# Mutating a nanobody against a cyanobacterial plasmid stabilization protein

A phenylalanine near the N-terminus marked out the binding site on the target, a plasmid stabilization protein from Cyanophyceae. It lay on a strand, beside helices bearing both hydrophobic and charged side chains. All structures and binding effects described here were computed, and none was measured.

Target sequence: MQVEFRKTFKQDLRDIKDRKVLERIRAAIEEVENASSLLSVANVKSIQGHVGYYRIRIGDFRLGLYLDKSVVAFVRVLHRKEMYRYFP

Starting nanobody: QVQLQESGGGLVQPGGSLTLSCAASGYTDSILVMGWFRQAPGKENEGVAAINVLFGITTYADSVKGRFTISRDNAKDTVYLRMNSLKPEDTAIYYCASKDSLLSPLTQFKYWGQGTQVTVSS

Folding the sequences together gives this model.
Amino acid sequence: MQVEFRKTFKQDLRDIKDRKVLERIRAAIEEVENASSLLSVANVKSIQGHVGYYRIRIGDFRLGLYLDKSVVAFVRVLHRKEMYRYFP
Amino acid sequence: QVQLQESGGGLVQPGGSLTLSCAASGYTDSILVMGWFRQAPGKENEGVAAINVLFGITTYADSVKGRFTISRDNAKDTVYLRMNSLKPEDTAIYYCASKDSLLSPLTQFKYWGQGTQVTVSS
Repeated sequence: MQVEFRKTFKQDLRDIKDRKVLERIRAAIEEVENASSLLSVANVKSIQGHVGYYRIRIGDFRLGLYLDKSVVAFVRVLHRKEMYRYFP
Repeated sequence: QVQLQESGGGLVQPGGSLTLSCAASGYTDSILVMGWFRQAPGKENEGVAAINVLFGITTYADSVKGRFTISRDNAKDTVYLRMNSLKPEDTAIYYCASKDSLLSPLTQFKYWGQGTQVTVSS
């Protein structure tokens, strides 16, 4: 699937210093790019009440995604305690 | 839908310095890697330096390590190539390129600038 990265996602990434978490985020981006369907990606779930919005679980972090046709936008990467407050 | 515009090329003496700029416009949210390539007369296009615009990870050709530095300004969708200690063998047309994929090395750079001439001679 084609991927894109919102400025908010780029900002969130700068705040993450854990190298292992960053590597898992990079691997998740590659998995999404390589996938033919977002639901086939590991640890993905849709967000209740928000059509087209998904999240991927990476330890204590969550990737916030938006799917429009076949393009996946990476919108946020937040700690799980903050995800529901700021995403979507 | 990505456009790349290089600037900063010119004539410089051996040991001199130049800084190249590459401004990206259009659908820049898809850009993942930006890089510099060069082509000297009669030679194949070769990679010089690249930067992952998300993670800031840089790579360099062995021939330029310690002399060239790639950097980014994400607010302006611009990357820079600072070239120090220039040698006559650095003479080439320098191209900016962008890549919207992290997939294997077989994924080529998709968008290319028009190039800027760098000439290093006495």

Numbering is sequential along each chain, with no antibody scheme applied. Every mutation was in the binder, and residues belong to the binder unless assigned to the target.

In the starting design, which was the first running best, CDR1 met the target's strand: Tyr27 hydrogen-bonded to target Glu4, and Asp29 paired backbones with target Phe5. In CDR2, Leu54 rested on target Phe5, Lys10 and Leu13, while Phe55 lay against target Leu13, Leu22, Ile25, Arg26 and Ile29. CDR3 residues 101 to 103 gathered around target Glu33.

## Asp100Pro, Leu102Ile

Carrying proline in place of Asp100 and isoleucine in place of Leu102, the binder was predicted to bind much like the running best. Ile102 only grazed target Glu30 and Glu33, losing a backbone hydrogen bond to the latter, and Pro100 made no lasting contact. Leu103 picked up target Glu30, perhaps compensating.

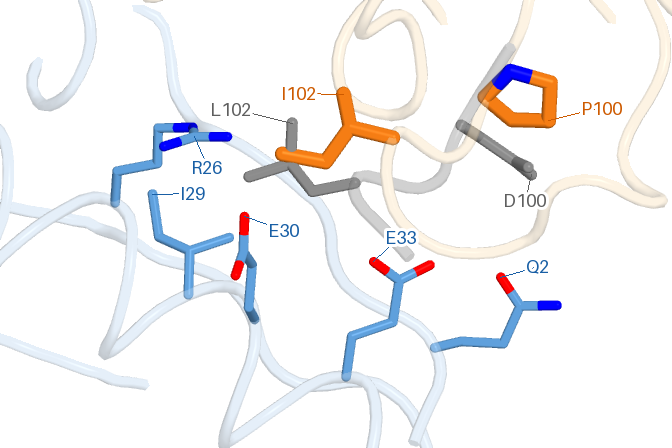
Pro100 and Ile102 near target Glu30 and Glu33, with old side chains gray, new ones orange and target residues blue. Throughout, dashed lines are the polar contacts of just the one model drawn; only those that persist from model to model count as bonds in the text.

## Asn52Ile, Leu102Ile, Gln108Gly

The model said that isoleucine in place of both Asn52 and Leu102, with glycine in place of Gln108, left the interface about as strong. Positions 52 and 108 stayed clear of the target. Here Ile102 kept the backbone bond and lay against target Ile29 and Glu30, apparently a fair substitute for leucine.

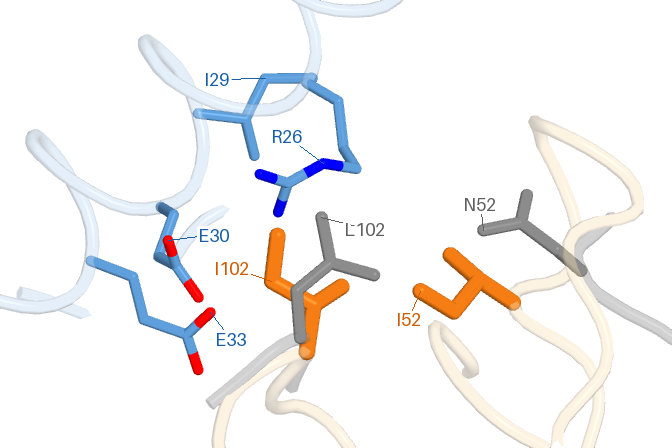
Ile102 and Ile52, shown with target Ile29, Glu30 and Glu33.

## Ser101Gly, Leu103Ala

Glycine in place of Ser101 and alanine in place of Leu103 produced predicted binding comparable to the running best. The serine's hydrogen bond to target Glu33 disappeared, as did the leucine's contact with target Asn34. Ala103 bonded to that glutamate through its backbone, which may have offset the losses.

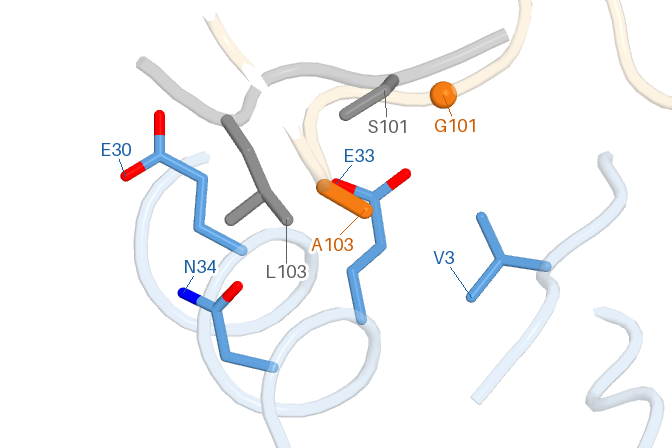
Gly101 and Ala103 beside target Glu33 and Asn34.

## Ser30Arg, Ser101Val, Leu103Glu

With arginine in place of Ser30, valine in place of Ser101 and glutamate in place of Leu103, the binder was probably weaker. It could not be placed reliably, so its contacts were unknown. Valine lacks serine's hydroxyl, and Glu103 would bring negative charge toward target Glu33, both plausible costs.

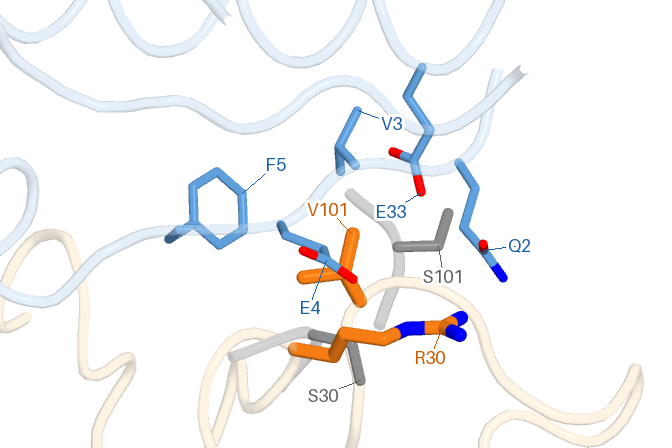
Arg30 and Val101 with target Glu4 and Glu33.

## Ser30Arg, Asp100Lys, Leu102Asn

Arginine in place of Ser30, lysine in place of Asp100 and asparagine in place of Leu102 left the modelled interface no stronger or weaker. Arg30 formed a salt bridge with target Glu4 and a hydrogen bond with target Gln2. Asn102 kept its backbone bond but gave up packing against target Glu30, so gains and losses may have cancelled.

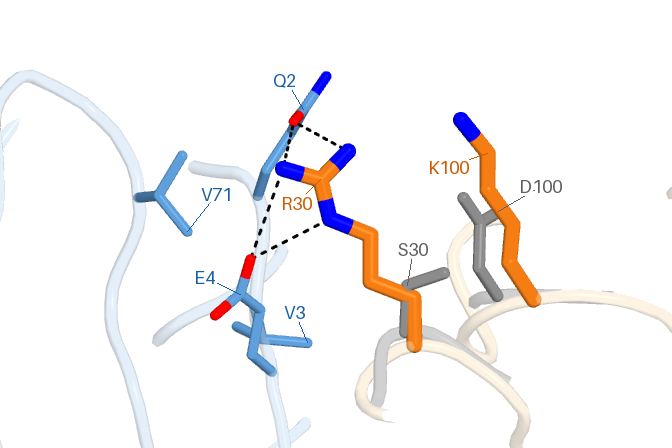
Arg30 and Lys100 with target Gln2 and Glu4.

## Leu54Trp, Phe55Glu

Tryptophan in place of Leu54 and glutamate in place of Phe55 produced looser predicted binding, and no dependable pose emerged. The original pair had covered the target's hydrophobic patch. A carboxylate would be costly to bury there, and tryptophan may have been too bulky, though the two effects were not separated.

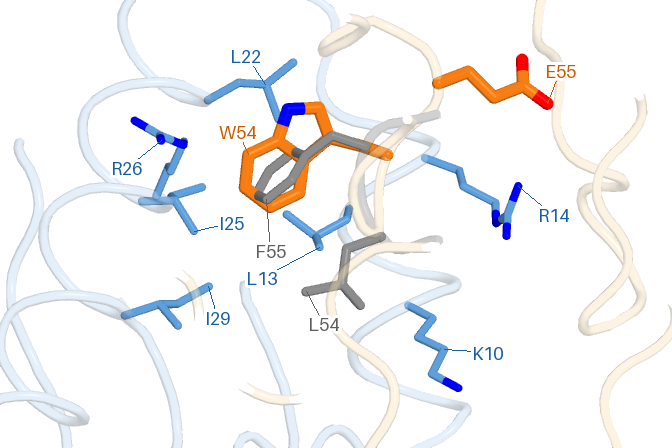
Trp54 and Glu55 with target Leu13, Leu22, Ile25 and Ile29.

## Asp29Glu, Asp100Val

Carrying glutamate in place of Asp29 and valine in place of Asp100, the binder was probably stronger, and it became the running best. Glu29 kept the backbone pairing with target Phe5 without sitting close to target Glu4's like charge. Val100 removed an acid near target Glu33, and Leu103 gained a backbone bond to that glutamate. Either mutation could have eased repulsion.

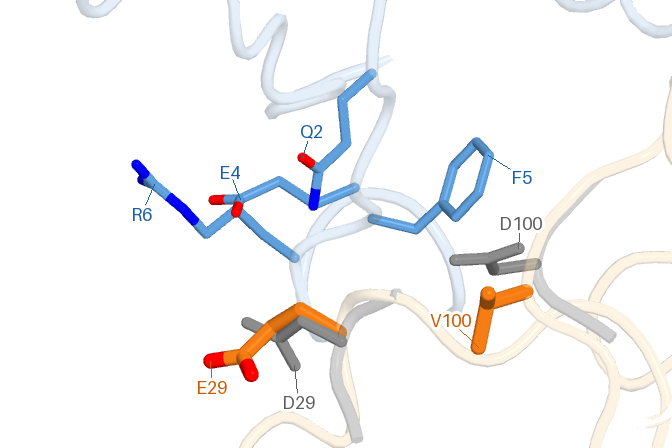
Glu29 and Val100 with target Glu4 and Phe5.

## Leu54Lys, Phe55Tyr

According to the model, lysine in place of Leu54 and tyrosine in place of Phe55 greatly weakened the interface, leaving the binder's position uncertain. Lysine would put positive charge where leucine had touched target Phe5, Lys10 and Leu13. Tyrosine would add a hydroxyl to a largely nonpolar contact.

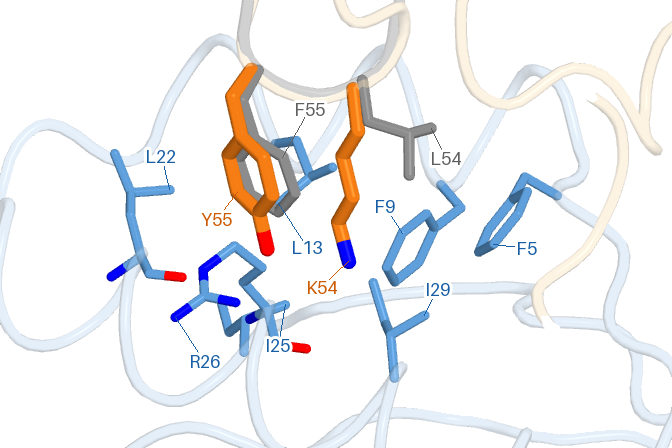
Lys54 and Tyr55, laid onto the earlier design's pose, with target Phe5, Leu13 and Ile29.

## Tyr27Phe, Ser30Leu, Phe55Gln

Phenylalanine in place of Tyr27, leucine in place of Ser30 and glutamine in place of Phe55 gave far looser predicted binding, with no trustworthy docking. Phe27 lacked the hydroxyl that could bond to target Glu4, and Gln55 offered a polar amide to the hydrophobic patch. Ser30 had made no lasting contact, making the other two mutations likelier causes.

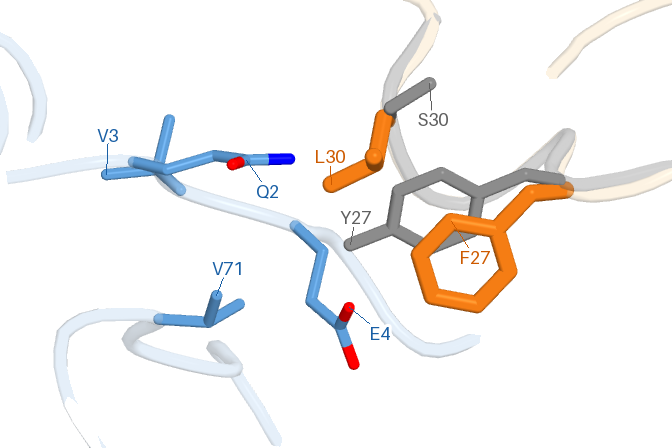
Phe27 and Leu30, overlaid on the earlier design's pose, with target Gln2 and Glu4.

## Val53Ile, Ile57Trp

With isoleucine in place of Val53 and tryptophan in place of Ile57, the binder was expected to be stronger, and both were carried forward. Neither original residue had held onto the target. Ile53 only brushed target Lys10, whereas Trp57 spread across target Leu22, Glu23 and Arg26. Its broad ring, well suited to leucine and to arginine's long side chain, was the likelier contributor.

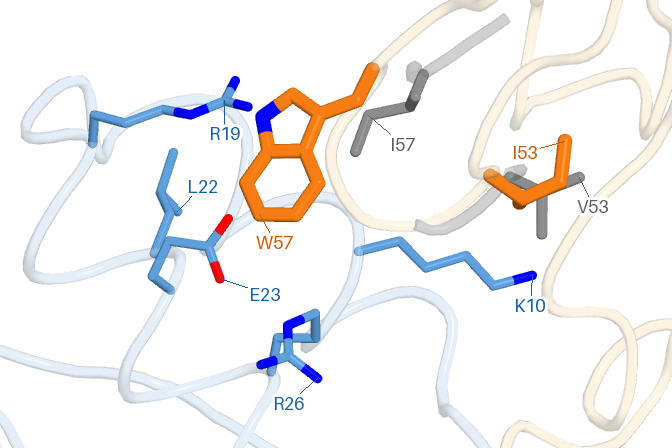
Ile53 and Trp57 with target Lys10, Leu22, Glu23 and Arg26.

## Glu29Asp, Leu102Met

The model found the interface about equally strong with aspartate in place of Glu29 and methionine in place of Leu102. Asp29 again approached target Glu4's charge. The flexible Met102 extended its packing to target Arg26, while Trp57 slipped off target Leu22, for no clear net gain.

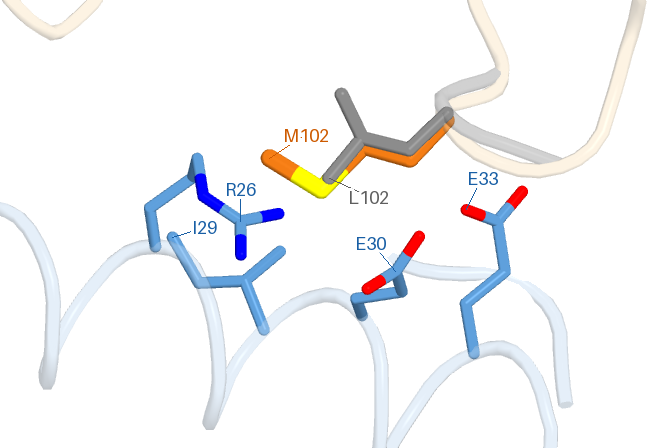
Met102 against target Arg26, Ile29, Glu30 and Glu33.

## Ile31Phe, Leu103Ala

Phenylalanine in place of Ile31 and alanine in place of Leu103 loosened predicted binding. Phe31, like isoleucine, merely skimmed target Phe5. Ala103 lost hold of the target, and Leu102 came away from target Ile29 and Glu30. Since Ala103 had been tolerated earlier, the bulkier Phe31 may have displaced CDR3.

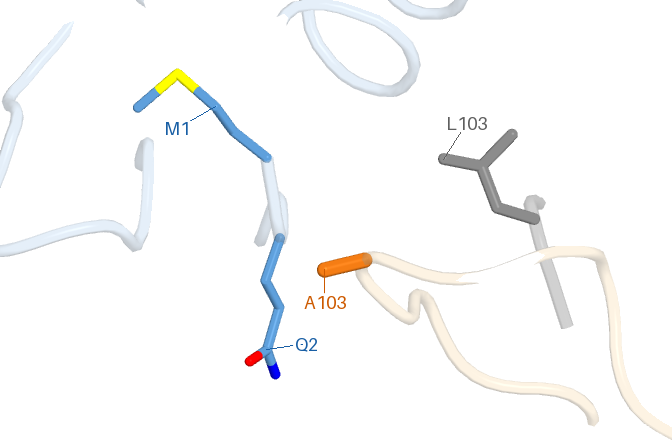
Ala103 with target Met1 and Gln2, the old binder laid onto the new pose.

## Leu32Ala, Leu54Ile

Carrying alanine in place of Leu32 and isoleucine in place of Leu54, the binder was probably stronger and took over as the running best. Ala32 retreated from target Phe5, while Ile54 kept target Phe5 and Lys10 and traded target Leu13 for Phe9. The framework also engaged: Asn74 met target Lys10 and Ala75 made a backbone bond to target Lys7, although Arg72 neared the like-charged target Arg14. The pair may have let the binder settle differently.

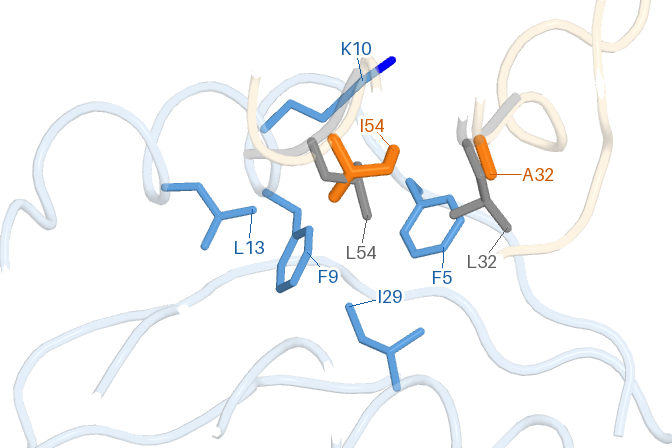
Ala32 and Ile54 with target Phe5, Phe9, Lys10 and Leu13.

## Trp57Tyr, Val100His

Tyrosine in place of Trp57 and histidine in place of Val100 left the modelled interface similar in strength. The smaller Tyr57 touched target Leu22 and Arg26 only lightly, and His100 remained peripheral to target Glu33. An aromatic ring at 57 may have sufficed even with less contact.

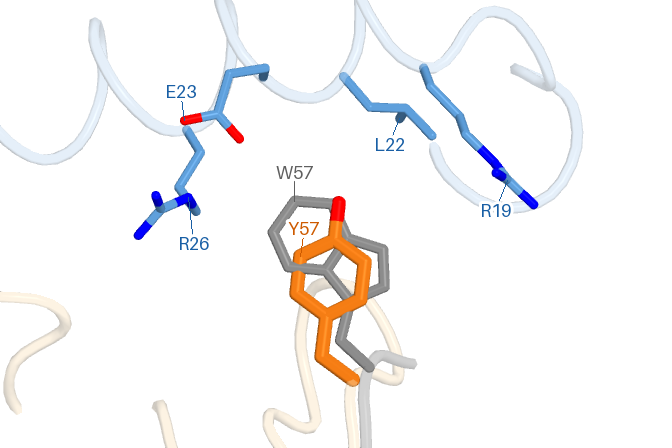
Tyr57 beside target Leu22, Glu23 and Arg26.

## Glu29Asp, Leu103Ala

Aspartate in place of Glu29 and alanine in place of Leu103 produced roughly equivalent predicted binding. Ala103 gave up target Glu30 and Asn34 but bonded to target Glu33 through its backbone, and the Asn74 and Ala75 contacts lapsed. Asp29 was tolerated again, suggesting that its closeness to target Glu4 cost little.

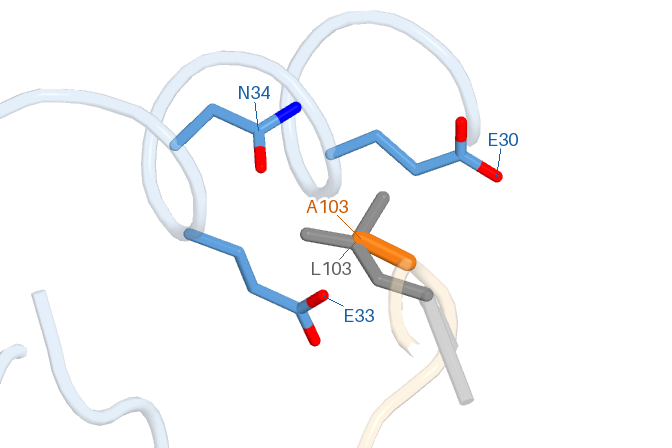
Ala103 with target Glu30, Glu33 and Asn34.

## Ser101Gly, Leu103Ala, Lys110Gln

With glycine in place of Ser101, alanine in place of Leu103 and glutamine in place of Lys110, the binder was probably stronger and became the running best. Ala103's backbone bond to target Glu33 replaced Ser101's hydrogen bond, Gln110 stayed off the target, and Asp77 lost a salt bridge with target Lys7. These contacts did not explain the gain. The first two mutations had been neutral in the starting design, so Gln110 or the intervening changes may have mattered.

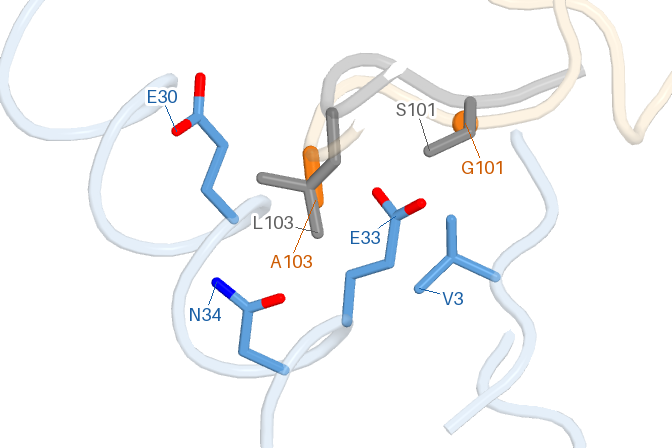
Gly101 and Ala103 near target Glu30, Glu33 and Asn34.

## Trp57Ile, Gly101Ser

The model said that isoleucine in place of Trp57 and serine in place of Gly101 sharply weakened the interface. Ile57 no longer reached target Leu22 or Arg26, and Ile54 lost target Phe9. Ser101's hydrogen bond and Asp77's salt bridge both returned without rescuing the variant, which pointed to the missing ring as the likelier cause.

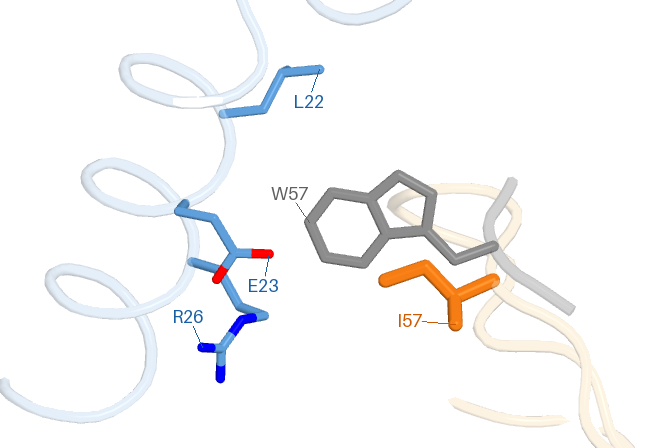
Ile57 with target Leu22, Glu23 and Arg26.

## Ile31Tyr, Gly101Arg, Leu102Gly

Tyrosine in place of Ile31, arginine in place of Gly101 and glycine in place of Leu102 produced much looser predicted binding and no settled pose. Glycine removed the side chain that had rested on target Ile29, while the other two mutations added bulk that may not have fitted.

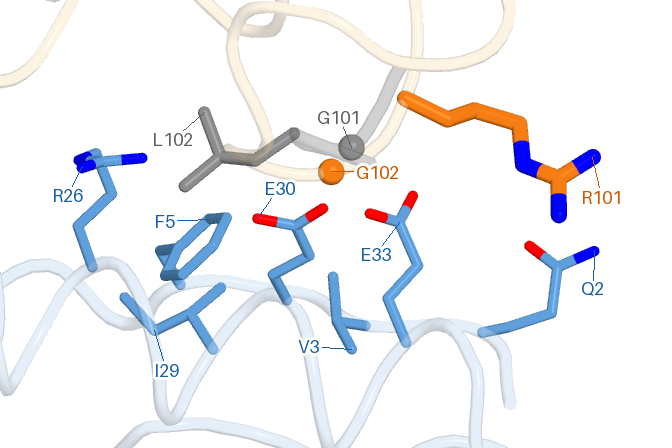
Arg101 and Gly102 with target Ile29, Glu30 and Glu33.

## Glu29Asp, Phe55Tyr, Val100Ile

Carrying aspartate in place of Glu29, tyrosine in place of Phe55 and isoleucine in place of Val100, the binder was probably far weaker. Tyr55 kept target Leu22 and Arg26 but lost target Leu13, Ile25 and Ile29. Ile54 also lost target Phe9, and Trp57 lost target Arg26. Asp29 had been tolerated and Ile100 stayed peripheral, so the likeliest explanation was a hydroxyl that kept the ring from seating.

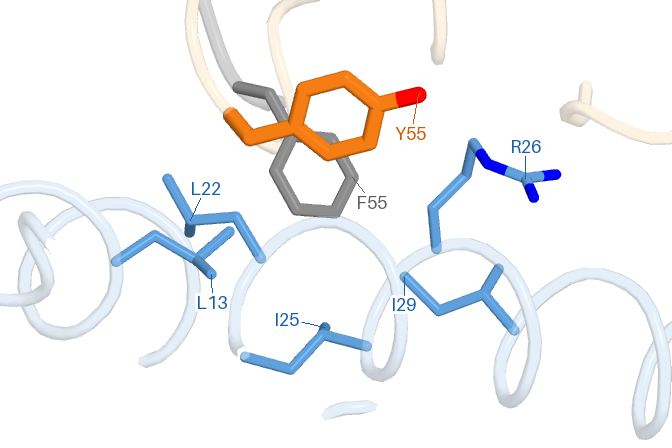
Tyr55 with target Leu13, Leu22, Ile25, Arg26 and Ile29.

## The overall best design

The best design was the variant that added Gly101, Ala103 and Gln110 to the previously retained Glu29, Val100, Ile53, Trp57, Ala32 and Ile54. It was predicted to bind far better than the starting nanobody, with a confidently modelled interface.

Its sequence: QVQLQESGGGLVQPGGSLTLSCAASGYTESIAVMGWFRQAPGKENEGVAAINIIFGWTTYADSVKGRFTISRDNAKDTVYLRMNSLKPEDTAIYYCASKVGLASPLTQFQYWGQGTQVTVSS

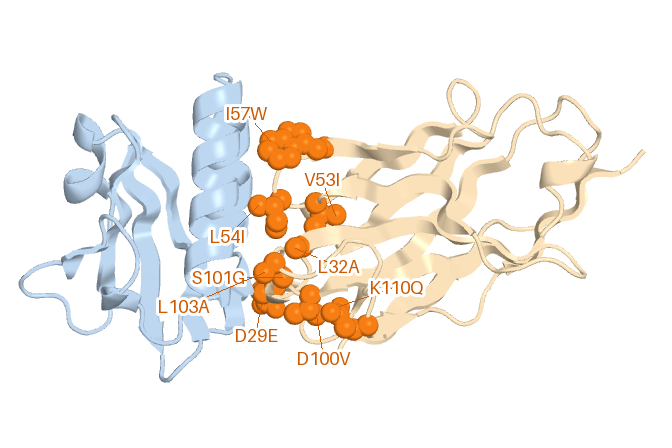
The whole final complex, with the target pale blue, the binder pale orange and side chains that differ from the start as orange spheres.

## What this target wanted from a binder

Above all, the predictions favored a hydrophobic CDR2: phenylalanine at 55 against target Leu13, Leu22, Ile25, Arg26 and Ile29, a medium aliphatic residue at 54 against target Phe5, and an aromatic at 57 beside target Leu22 and Arg26.

On either side, the favored designs held the target with hydrogen bonds. Tyr27 bonded to target Glu4, position 29 paired backbones with target Phe5, and the backbones of 102 and 103 met target Glu33. Position 102 accepted several side chains, 103 could be as small as alanine, and 100 was permissive.

The predictions argued against polar or charged residues at 55, even tyrosine, and against tryptophan or lysine at 54, aromatics at 31, bulk at 101, glycine at 102 and an acid at 103. Each appeared only alongside other mutations, so the warning at 55, which recurred across variants, was the best supported.